# A Leucine Among Glutamates: Nanobody Recognition of a Bacterial Coiled Coil

Exposed leucine was the most distinctive feature of this site: a greasy side chain on a helical surface otherwise crowded with charged and polar groups, glutamate above all. The target was a coiled coil domain-containing protein from bacteria, and the binder was a nanobody, a single antibody domain that reads its target mainly through three loops, CDR1, CDR2 and CDR3.

Target sequence: MSVKEAFVRQTEEQIEEWQAQLDEFNRKLEEAEAQSKAEIENSIAQMEKTLEQALAMQEQVQKASENAWNDMSSATEKAYEQLKKGWEKALSRYE

Starting nanobody: QVQLQESGGGLVQAGGSLKLSCTASGLKIIFKDLGWFRQIARKKREFVASIDRSGSTTNYLDSVKGRFIISRDDAKNTLYLQMNSLKPEDTAVYYCAADPSGRRLLLGDDINYWGQGTQVTVSS

Predicted starting complex, target first:
Amino acid sequence: MSVKEAFVRQTEEQIEEWQAQLDEFNRKLEEAEAQSKAEIENSIAQMEKTLEQALAMQEQVQKASENAWNDMSSATEKAYEQLKKGWEKALSRYE
Amino acid sequence: QVQLQESGGGLVQAGGSLKLSCTASGLKIIFKDLGWFRQIARKKREFVASIDRSGSTTNYLDSVKGRFIISRDDAKNTLYLQMNSLKPEDTAVYYCAADPSGRRLLLGDDINYWGQGTQVTVSS
Repeated sequence: MSVKEAFVRQTEEQIEEWQAQLDEFNRKLEEAEAQSKAEIENSIAQMEKTLEQALAMQEQVQKASENAWNDMSSATEKAYEQLKKGWEKALSRYE
Repeated sequence: QVQLQESGGGLVQAGGSLKLSCTASGLKIIFKDLGWFRQIARKKREFVASIDRSGSTTNYLDSVKGRFIISRDDAKNTLYLQMNSLKPEDTAVYYCAADPSGRRLLLGDDINYWGQGTQVTVSS
């Protein structure tokens, strides 16, 4: 397994967990009282934005050659860590 | 309660057409890869078609290529399968599926969400 493929696999697992959490938030929104809806909607909006960015990044990595990955990997890993922080923030606001 | 609910099945003569729909509730399909599977009695579910989250990549079982068209409408939270030039061999229960992983959809293994199934019967 190449270093690029290992990164894609690891981030795919995280994105899958994020999708499960977003699915849970969408369910909770359907049952929410009016005063709770705005906060849940804000968390969902942040989650959707984070997922969009993560999926776009993963697509770019998948399309990149191994040589291109060598040039982009440090910046890509840093960008992914910022997405993780954004997701954690959206999740923590719910409680 | 997540549900994927198929509709549009039924009895049709060979050479005919049907359009299947699969509508999700309790789940948004927008970030999922989607697929159709079919099952003839007592056999494993068989991959029929898939479409990725962007709608730009589709895959088909060889025997249905050119006859079946998968599509998605994320705003309506609905997946479709247009089935043309139907053959008796297409008789099966058809299931929709949703998963974040396109690879799992192609393999039909460990898929997160399944529909309940709709019967398609093609008479000769």

Residues are numbered sequentially along each chain. The structures were predicted by computer, and the outcomes are scores computed at the modelled interface; nothing here was measured.

The leucine in question was target Leu55. In the starting model, binder Phe31 (CDR1) lay against it and against target Leu22, Leu51, Glu48 and Glu52, while its backbone hydrogen-bonded to target Gln19. Binder Arg53 (CDR2) also touched Leu55. Around this core, binder Lys28 and Lys32 (CDR1) formed salt bridges with target Glu48 and Asp23, and Arg104 (CDR3) formed one with target Glu16. This design was the first incumbent.

## Round 1: p.Arg104Phe

The replacement was in CDR3, where binder Arg104 formed its salt bridge with target Glu16. The variant was inferior by the score, and the incumbent stayed. The model did not place the new side chain reliably, so its contacts could not be read. A likely reason is that phenylalanine has no charge with which to answer Glu16.

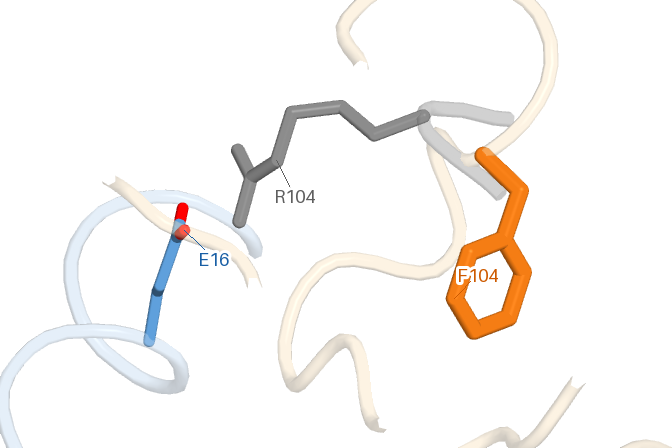
p.Arg104Phe near target Glu16, with the variant laid onto the earlier design's pose; the old side chain is gray, the new one orange and the target blue. These views use one predicted model apiece and draw its polar contacts as dashes; the text follows the consensus of the predictions, so the two can differ.

## Round 2: p.Ile30Arg

Binder Ile30, in CDR1, had no steady contact with the target. Its replacement by arginine was superior by the score and became the incumbent. Arg30 formed salt bridges with target Glu48 and Glu52, and binder Arg103 gained one with target Glu12, although Lys28 lost its contacts with Asn26 and Glu48. Placing positive charge beside paired glutamates probably outweighed that loss.

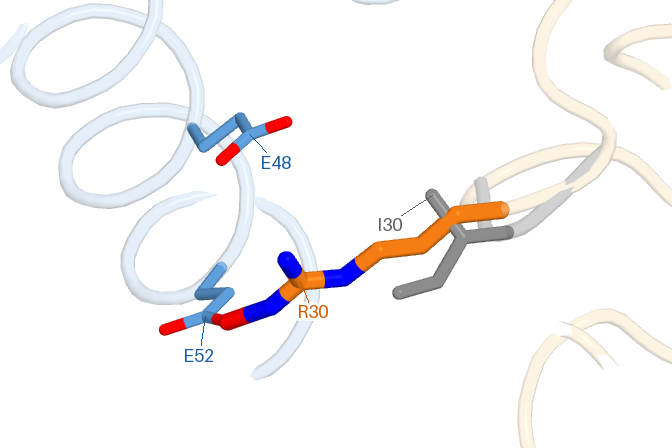
p.Ile30Arg beside target Glu48 and Glu52.

## Round 3: p.Phe31Tyr and p.Ser101Gln

Phe31 filled the leucine-lined patch described above; Ser101, in CDR3, only grazed target Glu12 and Glu16. With both replaced, the design scored below the incumbent, which was kept. Neither new side chain had a dependable modelled position. Tyrosine's added hydroxyl may have suited the greasy patch poorly, but the two replacements were not separated.

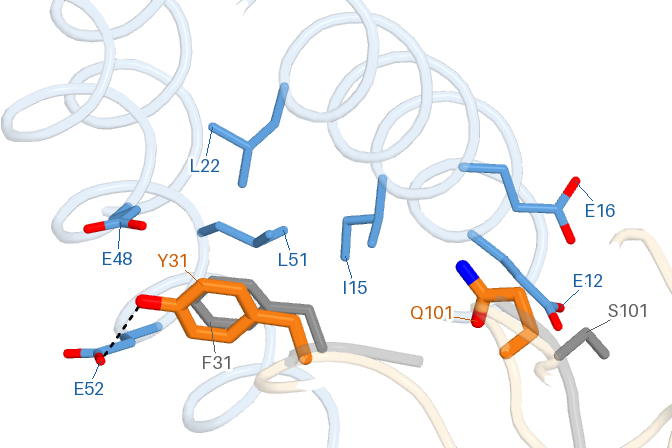
p.Phe31Tyr and p.Ser101Gln, with target Leu22, Leu51, Glu12 and Glu16 among the residues drawn.

## Round 4: p.Leu27Asp and p.Arg104Lys

Binder Leu27, in CDR1, rested on target Asp23, and Arg104 still paired with Glu16. The double variant was expected to be a much weaker binder, and the incumbent stood. No trustworthy contacts emerged for either position. Asp27 would have brought negative charge towards Asp23, a plausible source of repulsion, though the share owed to Lys104 is unknown.

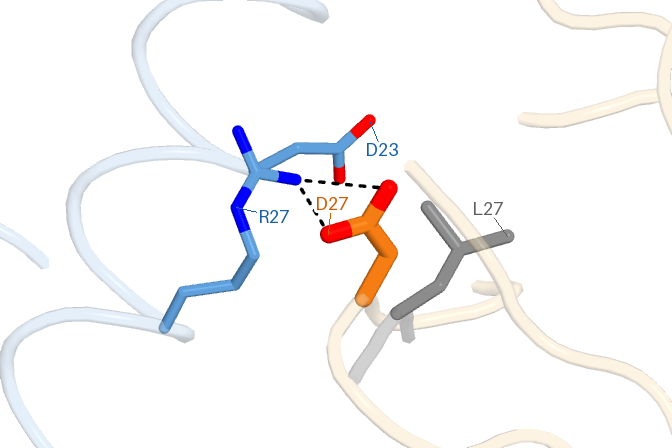
p.Leu27Asp near target Asp23 and Arg27.

## Round 5: p.Arg53Lys

Arg53, in CDR2, lay against target Leu55. Exchanging it for lysine left the score essentially level, and the incumbent was retained. Lys53 kept the contact with Leu55. Both side chains are long and positively charged, which probably explains why the exchange was neutral in this setting.

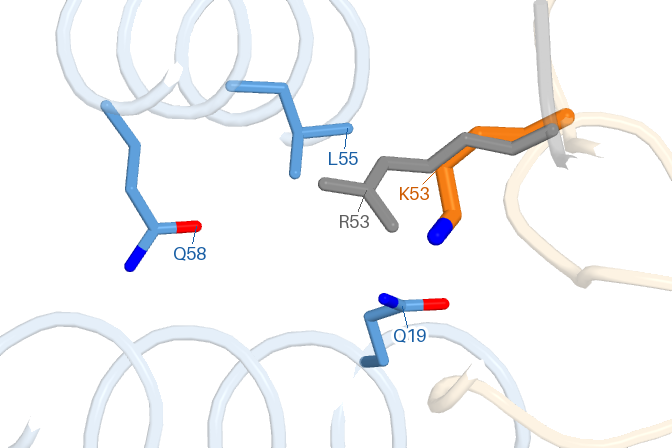
p.Arg53Lys, with target Gln19, Leu55 and Gln58.

## Round 6: p.Phe31Gly and p.Arg104Lys

This round removed the ring of Phe31 from the leucine patch and again put lysine in place of Arg104, the partner of Glu16. The pair was predicted to reduce affinity greatly, so the incumbent was unchanged. The new interface could not be modelled with confidence. Glycine has no side chain to cover the leucines, which may have contributed, but the replacements came together.

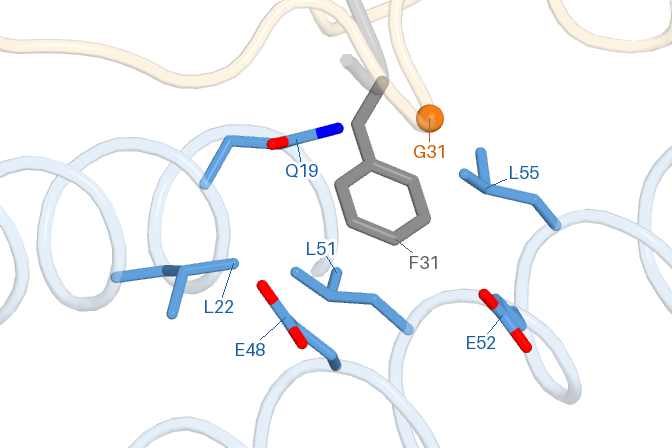
p.Phe31Gly at the patch formed by target Leu22, Leu51 and Leu55.

## Round 7: p.Phe31Arg

Here Phe31 was replaced alone, exchanging its aromatic ring for a long, charged chain in the same patch. By the score the variant was far inferior, and the incumbent remained. Arg31 had no reliable placement. Glutamates 48 and 52 were close by, yet their charge evidently did not compensate; a charged group was probably a poor substitute for a ring against leucine.

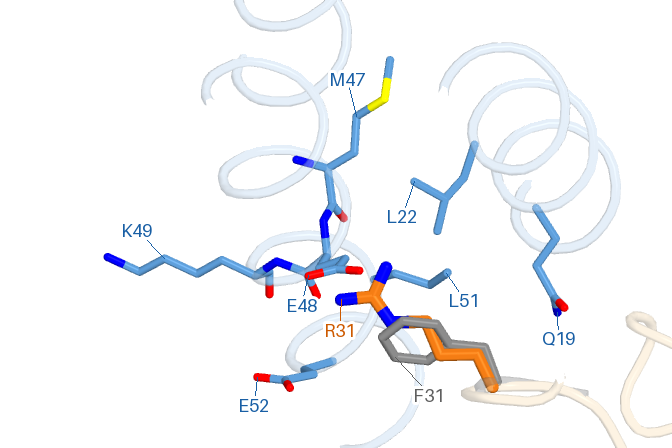
p.Phe31Arg among target Leu22, Glu48, Leu51 and Glu52, with the variant laid onto the earlier design's pose.

## Round 8: p.Arg30Tyr and p.Phe31Ile

Two neighbours in CDR1 changed: Arg30, bridged to target Glu48 and Glu52, and Phe31, set against the leucines. The variant scored far below the incumbent, which was carried forward. Neither residue could be placed with confidence. Tyrosine gave up the positive charge and isoleucine gave up the ring; either loss could have mattered, and the round cannot divide the blame.

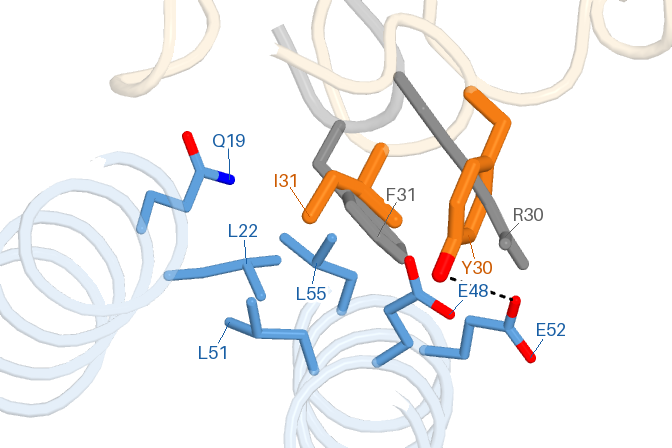
p.Arg30Tyr and p.Phe31Ile, with target Glu48, Glu52, Leu51 and Leu55 among the residues drawn.

## Round 9: p.Ser54Ile and p.Arg104Phe

Ser54, in CDR2, had no steady target contact; Arg104 held Glu16. Together the replacements were expected to enhance affinity, and the variant became the incumbent. The binder's pose shifted. Ile54 now lay against target Leu55 and Glu59, Arg53 gained a salt bridge with Glu12 and a hydrogen bond to Gln58, and Lys28 regained Asn26. Phe104 touched nothing steadily, while Pro100 lost Glu16 and Tyr113 lost its hydrogen bond to Asp23. Greasy contact with Leu55 probably helped, but the credit remains shared.

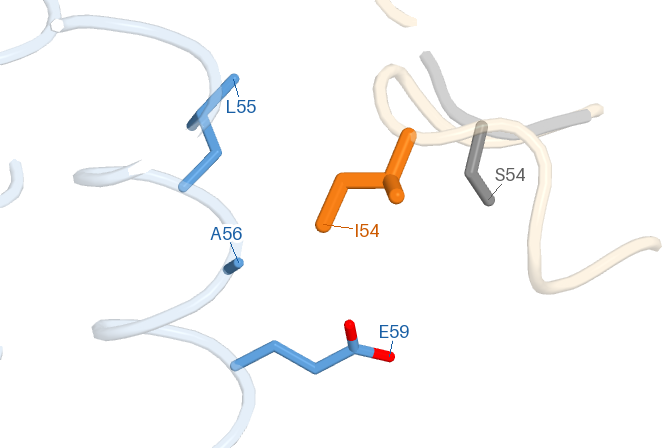
p.Ser54Ile beside target Leu55, Ala56 and Glu59.

## Round 10: p.Asp110Glu

Asp110, in CDR3, made no steady contact with the target. Its replacement scored about the same, and the incumbent was kept. Glu110 made no steady contact either. The same charge, at a position away from the modelled interface, would be expected to change little.

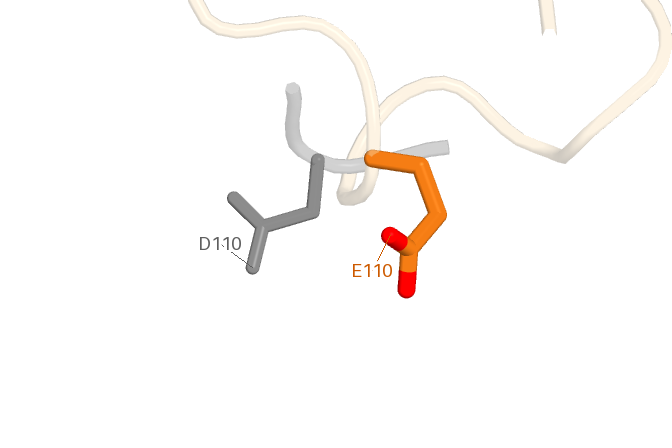
p.Asp110Glu, with no target residue close enough to be drawn.

## Round 11: p.Thr57Ser, p.Gly102Leu, p.Arg103Lys and p.Leu107Pro

One replacement fell in CDR2 and three in CDR3. None of the old residues touched the target steadily. The combination was superior by the score and became the incumbent. Lys103 formed a hydrogen bond to target Gln62, Pro100 recovered its contact with Glu16, and Phe104 settled against Val8 and Glu12. The other new residues made no steady contact themselves. The fuller CDR3 interface fits the gain, but no single replacement can claim it.

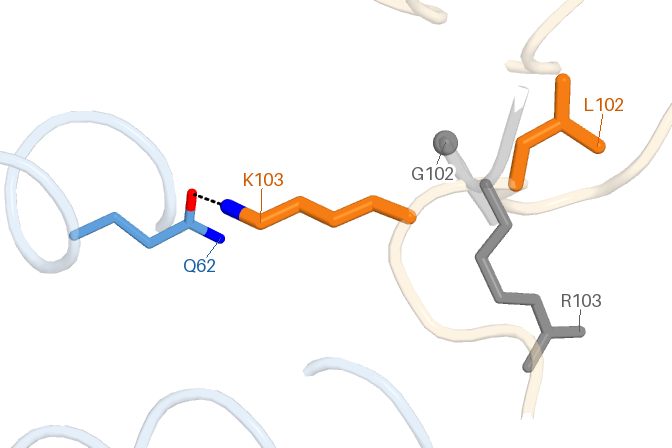
p.Gly102Leu and p.Arg103Lys, with target Gln62.

## Round 12: p.Phe31His

Phe31 was again replaced alone, this time by a smaller, more polar ring. The variant was expected to be a far weaker binder, and the incumbent stayed. His31 kept the backbone hydrogen bond to Gln19 and still touched Leu51, Glu52 and Leu55, but lost Leu22 and Glu48. Aromaticity alone was apparently not enough; the ring's size and greasiness probably counted too.

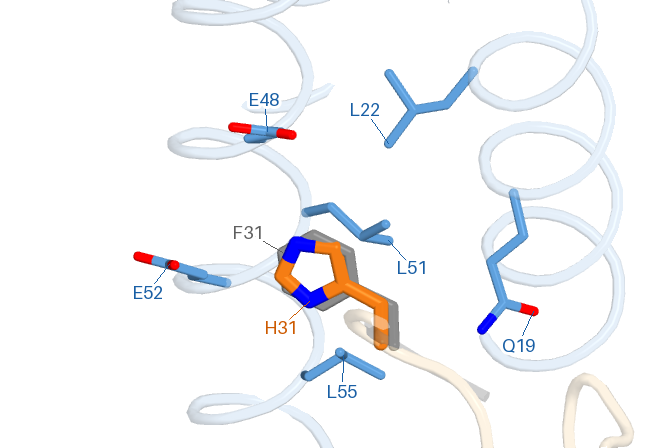
p.Phe31His, with target Gln19, Leu22, Leu51 and Leu55 among the residues drawn.

## Round 13: p.Tyr113Arg

Tyr113, in CDR3, by now made only marginal contact with target Asp23. Its replacement scored far below the incumbent, which was retained. Arg113 made no steady contact, and other CDR3 contacts vanished: Pro100 with Glu16, Lys103 with Gln62 and Phe104 with Val8. Opposite charge did not secure Asp23, and the contacts do not show why the loop's other contacts suffered.

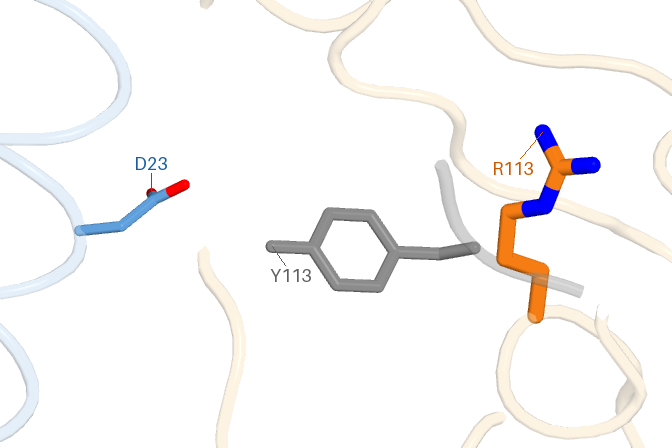
p.Tyr113Arg near target Asp23.

## Round 14: p.Leu27Arg, p.Phe31Leu, p.Pro100Trp and p.Phe104Gln

The old residues spanned the interface: Leu27 grazing Asp23, Phe31 on the leucine patch, Pro100 against Glu16, and Phe104 against Val8, Arg9 and Glu12. The combined variant was far inferior by the score, leaving the incumbent in place. None of the new side chains was positioned reliably. Two aromatic rings were lost from contact positions, a possible cause, but the effects cannot be separated.

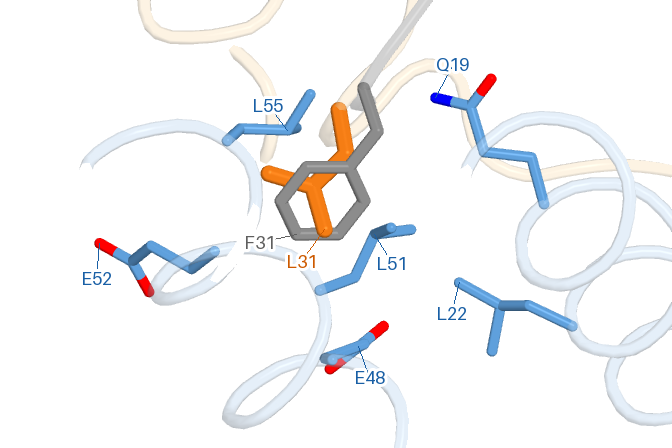
p.Phe31Leu, with target Leu22, Leu51 and Leu55 among the residues drawn.

## Round 15: p.Leu27Ile, p.Phe31Trp, p.Lys32Leu and p.Pro100Ser

Besides Leu27, Phe31 and Pro100, this round changed Lys32, which formed a salt bridge with target Asp23. Affinity was predicted to fall sharply, and the incumbent held. No new contact could be read with confidence. Leucine cannot replace lysine's charge, and tryptophan is bulkier than phenylalanine; either may have contributed.

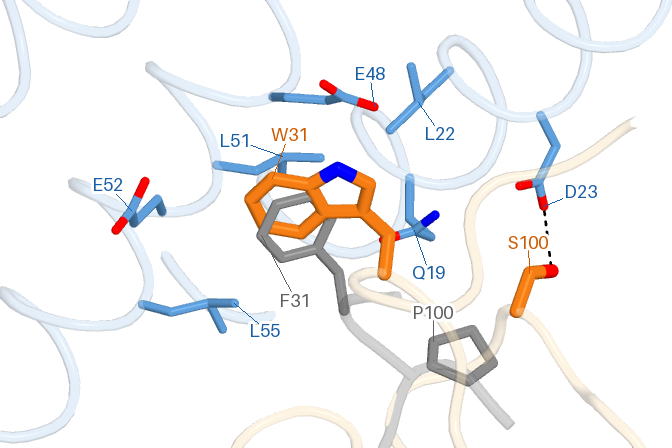
p.Phe31Trp and p.Pro100Ser, with target Leu22, Asp23, Leu51 and Leu55 among the residues drawn.

## Round 16: p.Phe104Gln

Phe104 was replaced alone, at its contact with Val8, Arg9 and Glu12. The glutamine variant scored far below the incumbent, which remained. Gln104 had no steady contact; Arg53 lost Glu12 and Gln58, and Lys103 lost Gln62. A polar, non-aromatic chain was probably a poor match for Val8.

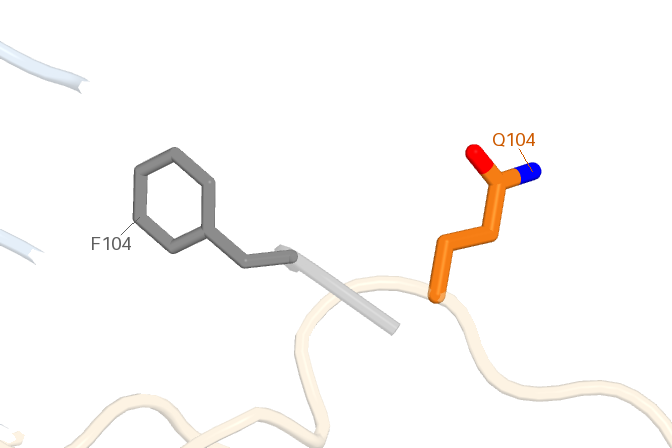
p.Phe104Gln, with the old binder laid onto the new pose and no target residue close enough to be drawn.

## Round 17: p.Gly26Lys and p.Phe104Glu

Gly26, in CDR1, skimmed target Arg27 and Glu30, while Phe104 held its CDR3 contacts. The double variant was expected to be a much weaker binder, so the incumbent was kept. Lys26 lay against Glu30 and Tyr113 regained its hydrogen bond to Asp23, but Glu104 touched nothing steadily. Bonds from Ser56 to Glu59 and Lys103 to Gln62 disappeared. Negative charge near Glu12 was probably unwelcome, though the replacements were not isolated.

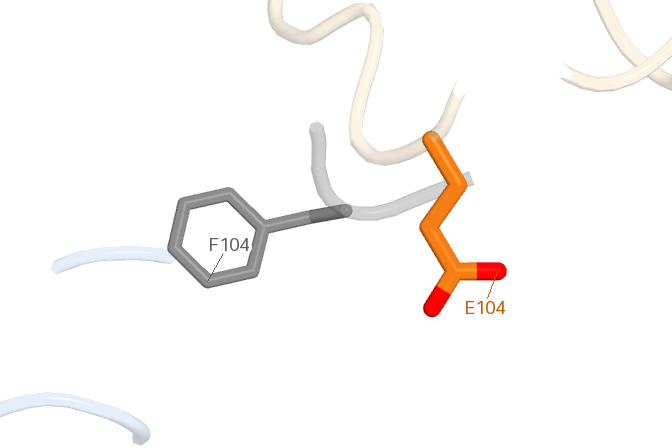
p.Phe104Glu, with the old binder laid onto the new pose and no target residue close enough to be drawn.

## Round 18: p.Ile54Trp

Ile54 lay against target Leu55 and Glu59. Its replacement by tryptophan was far inferior by the score, and the incumbent stood. Trp54 kept Leu55 but lost Glu59; Arg53 lost Glu12 and Gln58, and Ser56 lost Glu59. The larger side chain was probably too bulky for its neighbours to keep their places.

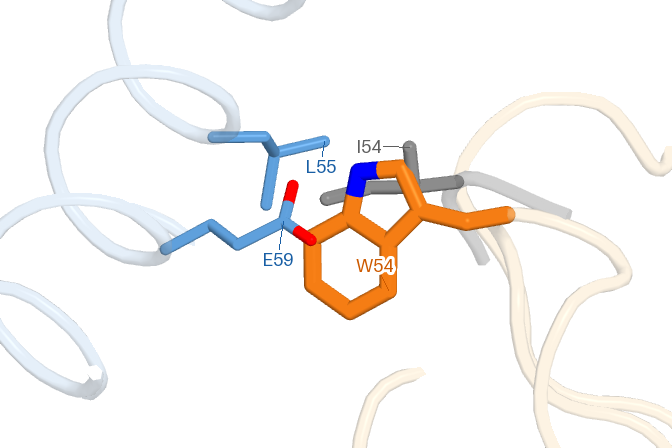
p.Ile54Trp beside target Leu55 and Glu59.

## Round 19: p.Lys28Arg, p.Lys32Tyr, p.Ile54Arg and p.Phe104Arg

The old residues touched Asn26 (Lys28), Asp23 (Lys32), Leu55 and Glu59 (Ile54), and Val8, Arg9 and Glu12 (Phe104). Together the replacements were predicted to reduce affinity greatly, and the incumbent was retained. The pose shifted. Arg28 bridged Glu48 and Glu52, Tyr32 contacted Asp23 and Asn26, and Arg54 reached Glu12 and Gln58, but Arg104 had no steady contact. Arg30 lost Glu48, Phe31 lost Glu52 and Arg53 lost Leu55. New polar contacts apparently did not repay the lost greasy ones.

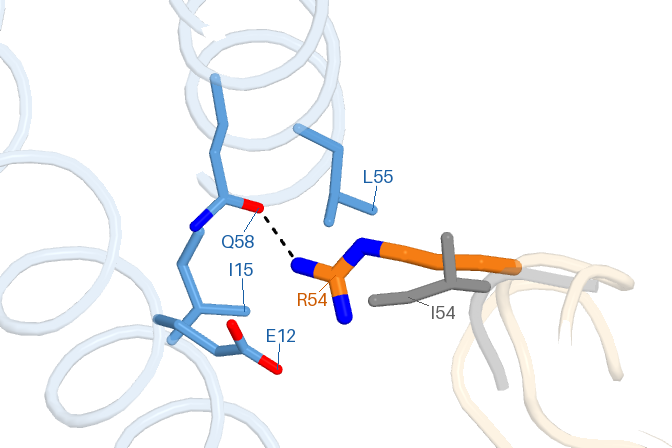
p.Ile54Arg, with target Glu12, Ile15, Leu55 and Gln58, and the old binder laid onto the new pose.

## The final design

The overall best was the incumbent from round 11, which scored far above the starting design. Its modelled interface carried only moderate confidence.

Final nanobody: QVQLQESGGGLVQAGGSLKLSCTASGLKIRFKDLGWFRQIARKKREFVASIDRIGSSTNYLDSVKGRFIISRDDAKNTLYLQMNSLKPEDTAVYYCAADPSLKFLLPGDDINYWGQGTQVTVSS

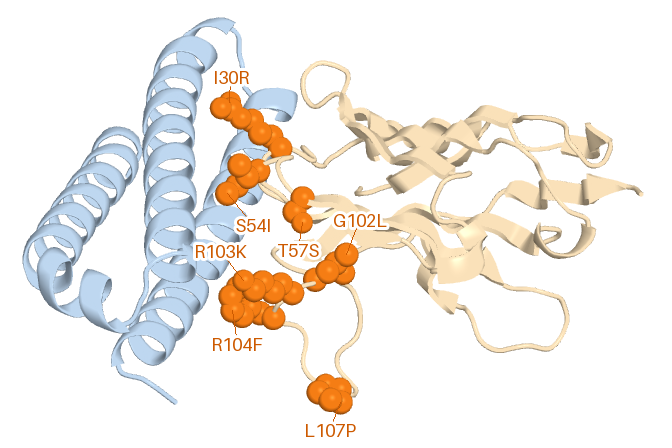
The whole final complex, with the target pale blue, the binder pale orange and the side chains that differ from the start shown as orange spheres.

## What this target wants from a binder

The predictions favor a greasy core with positive charge around it. At position 31 they favor phenylalanine against Leu22, Leu51 and Leu55: arginine and histidine failed there alone, and tyrosine, glycine, isoleucine, leucine and tryptophan failed in company. At position 54, isoleucine suits Leu55; tryptophan alone was much poorer, and arginine did not help in a combination.

Arginine at position 30 is favored for Glu48 and Glu52. Position 53 seems to need a long, positive side chain, with lysine equivalent to arginine when tested early on. Lysine at 32 faces Asp23 and is worth keeping, though it was changed only in combinations.

Position 104 depends on context. Phenylalanine was inferior in the starting design but belonged to both later improvements, and once it was settled near Val8, glutamine was far worse. Tyr113 also merits keeping, despite its slight contact. Leu27 and Pro100 were never tested alone, so their importance remains uncertain.

What to avoid is polar or charged replacement of the greasy contacts at 31, 54 and 104, oversized side chains at 54, and, more tentatively, negative charge facing the target's acidic residues.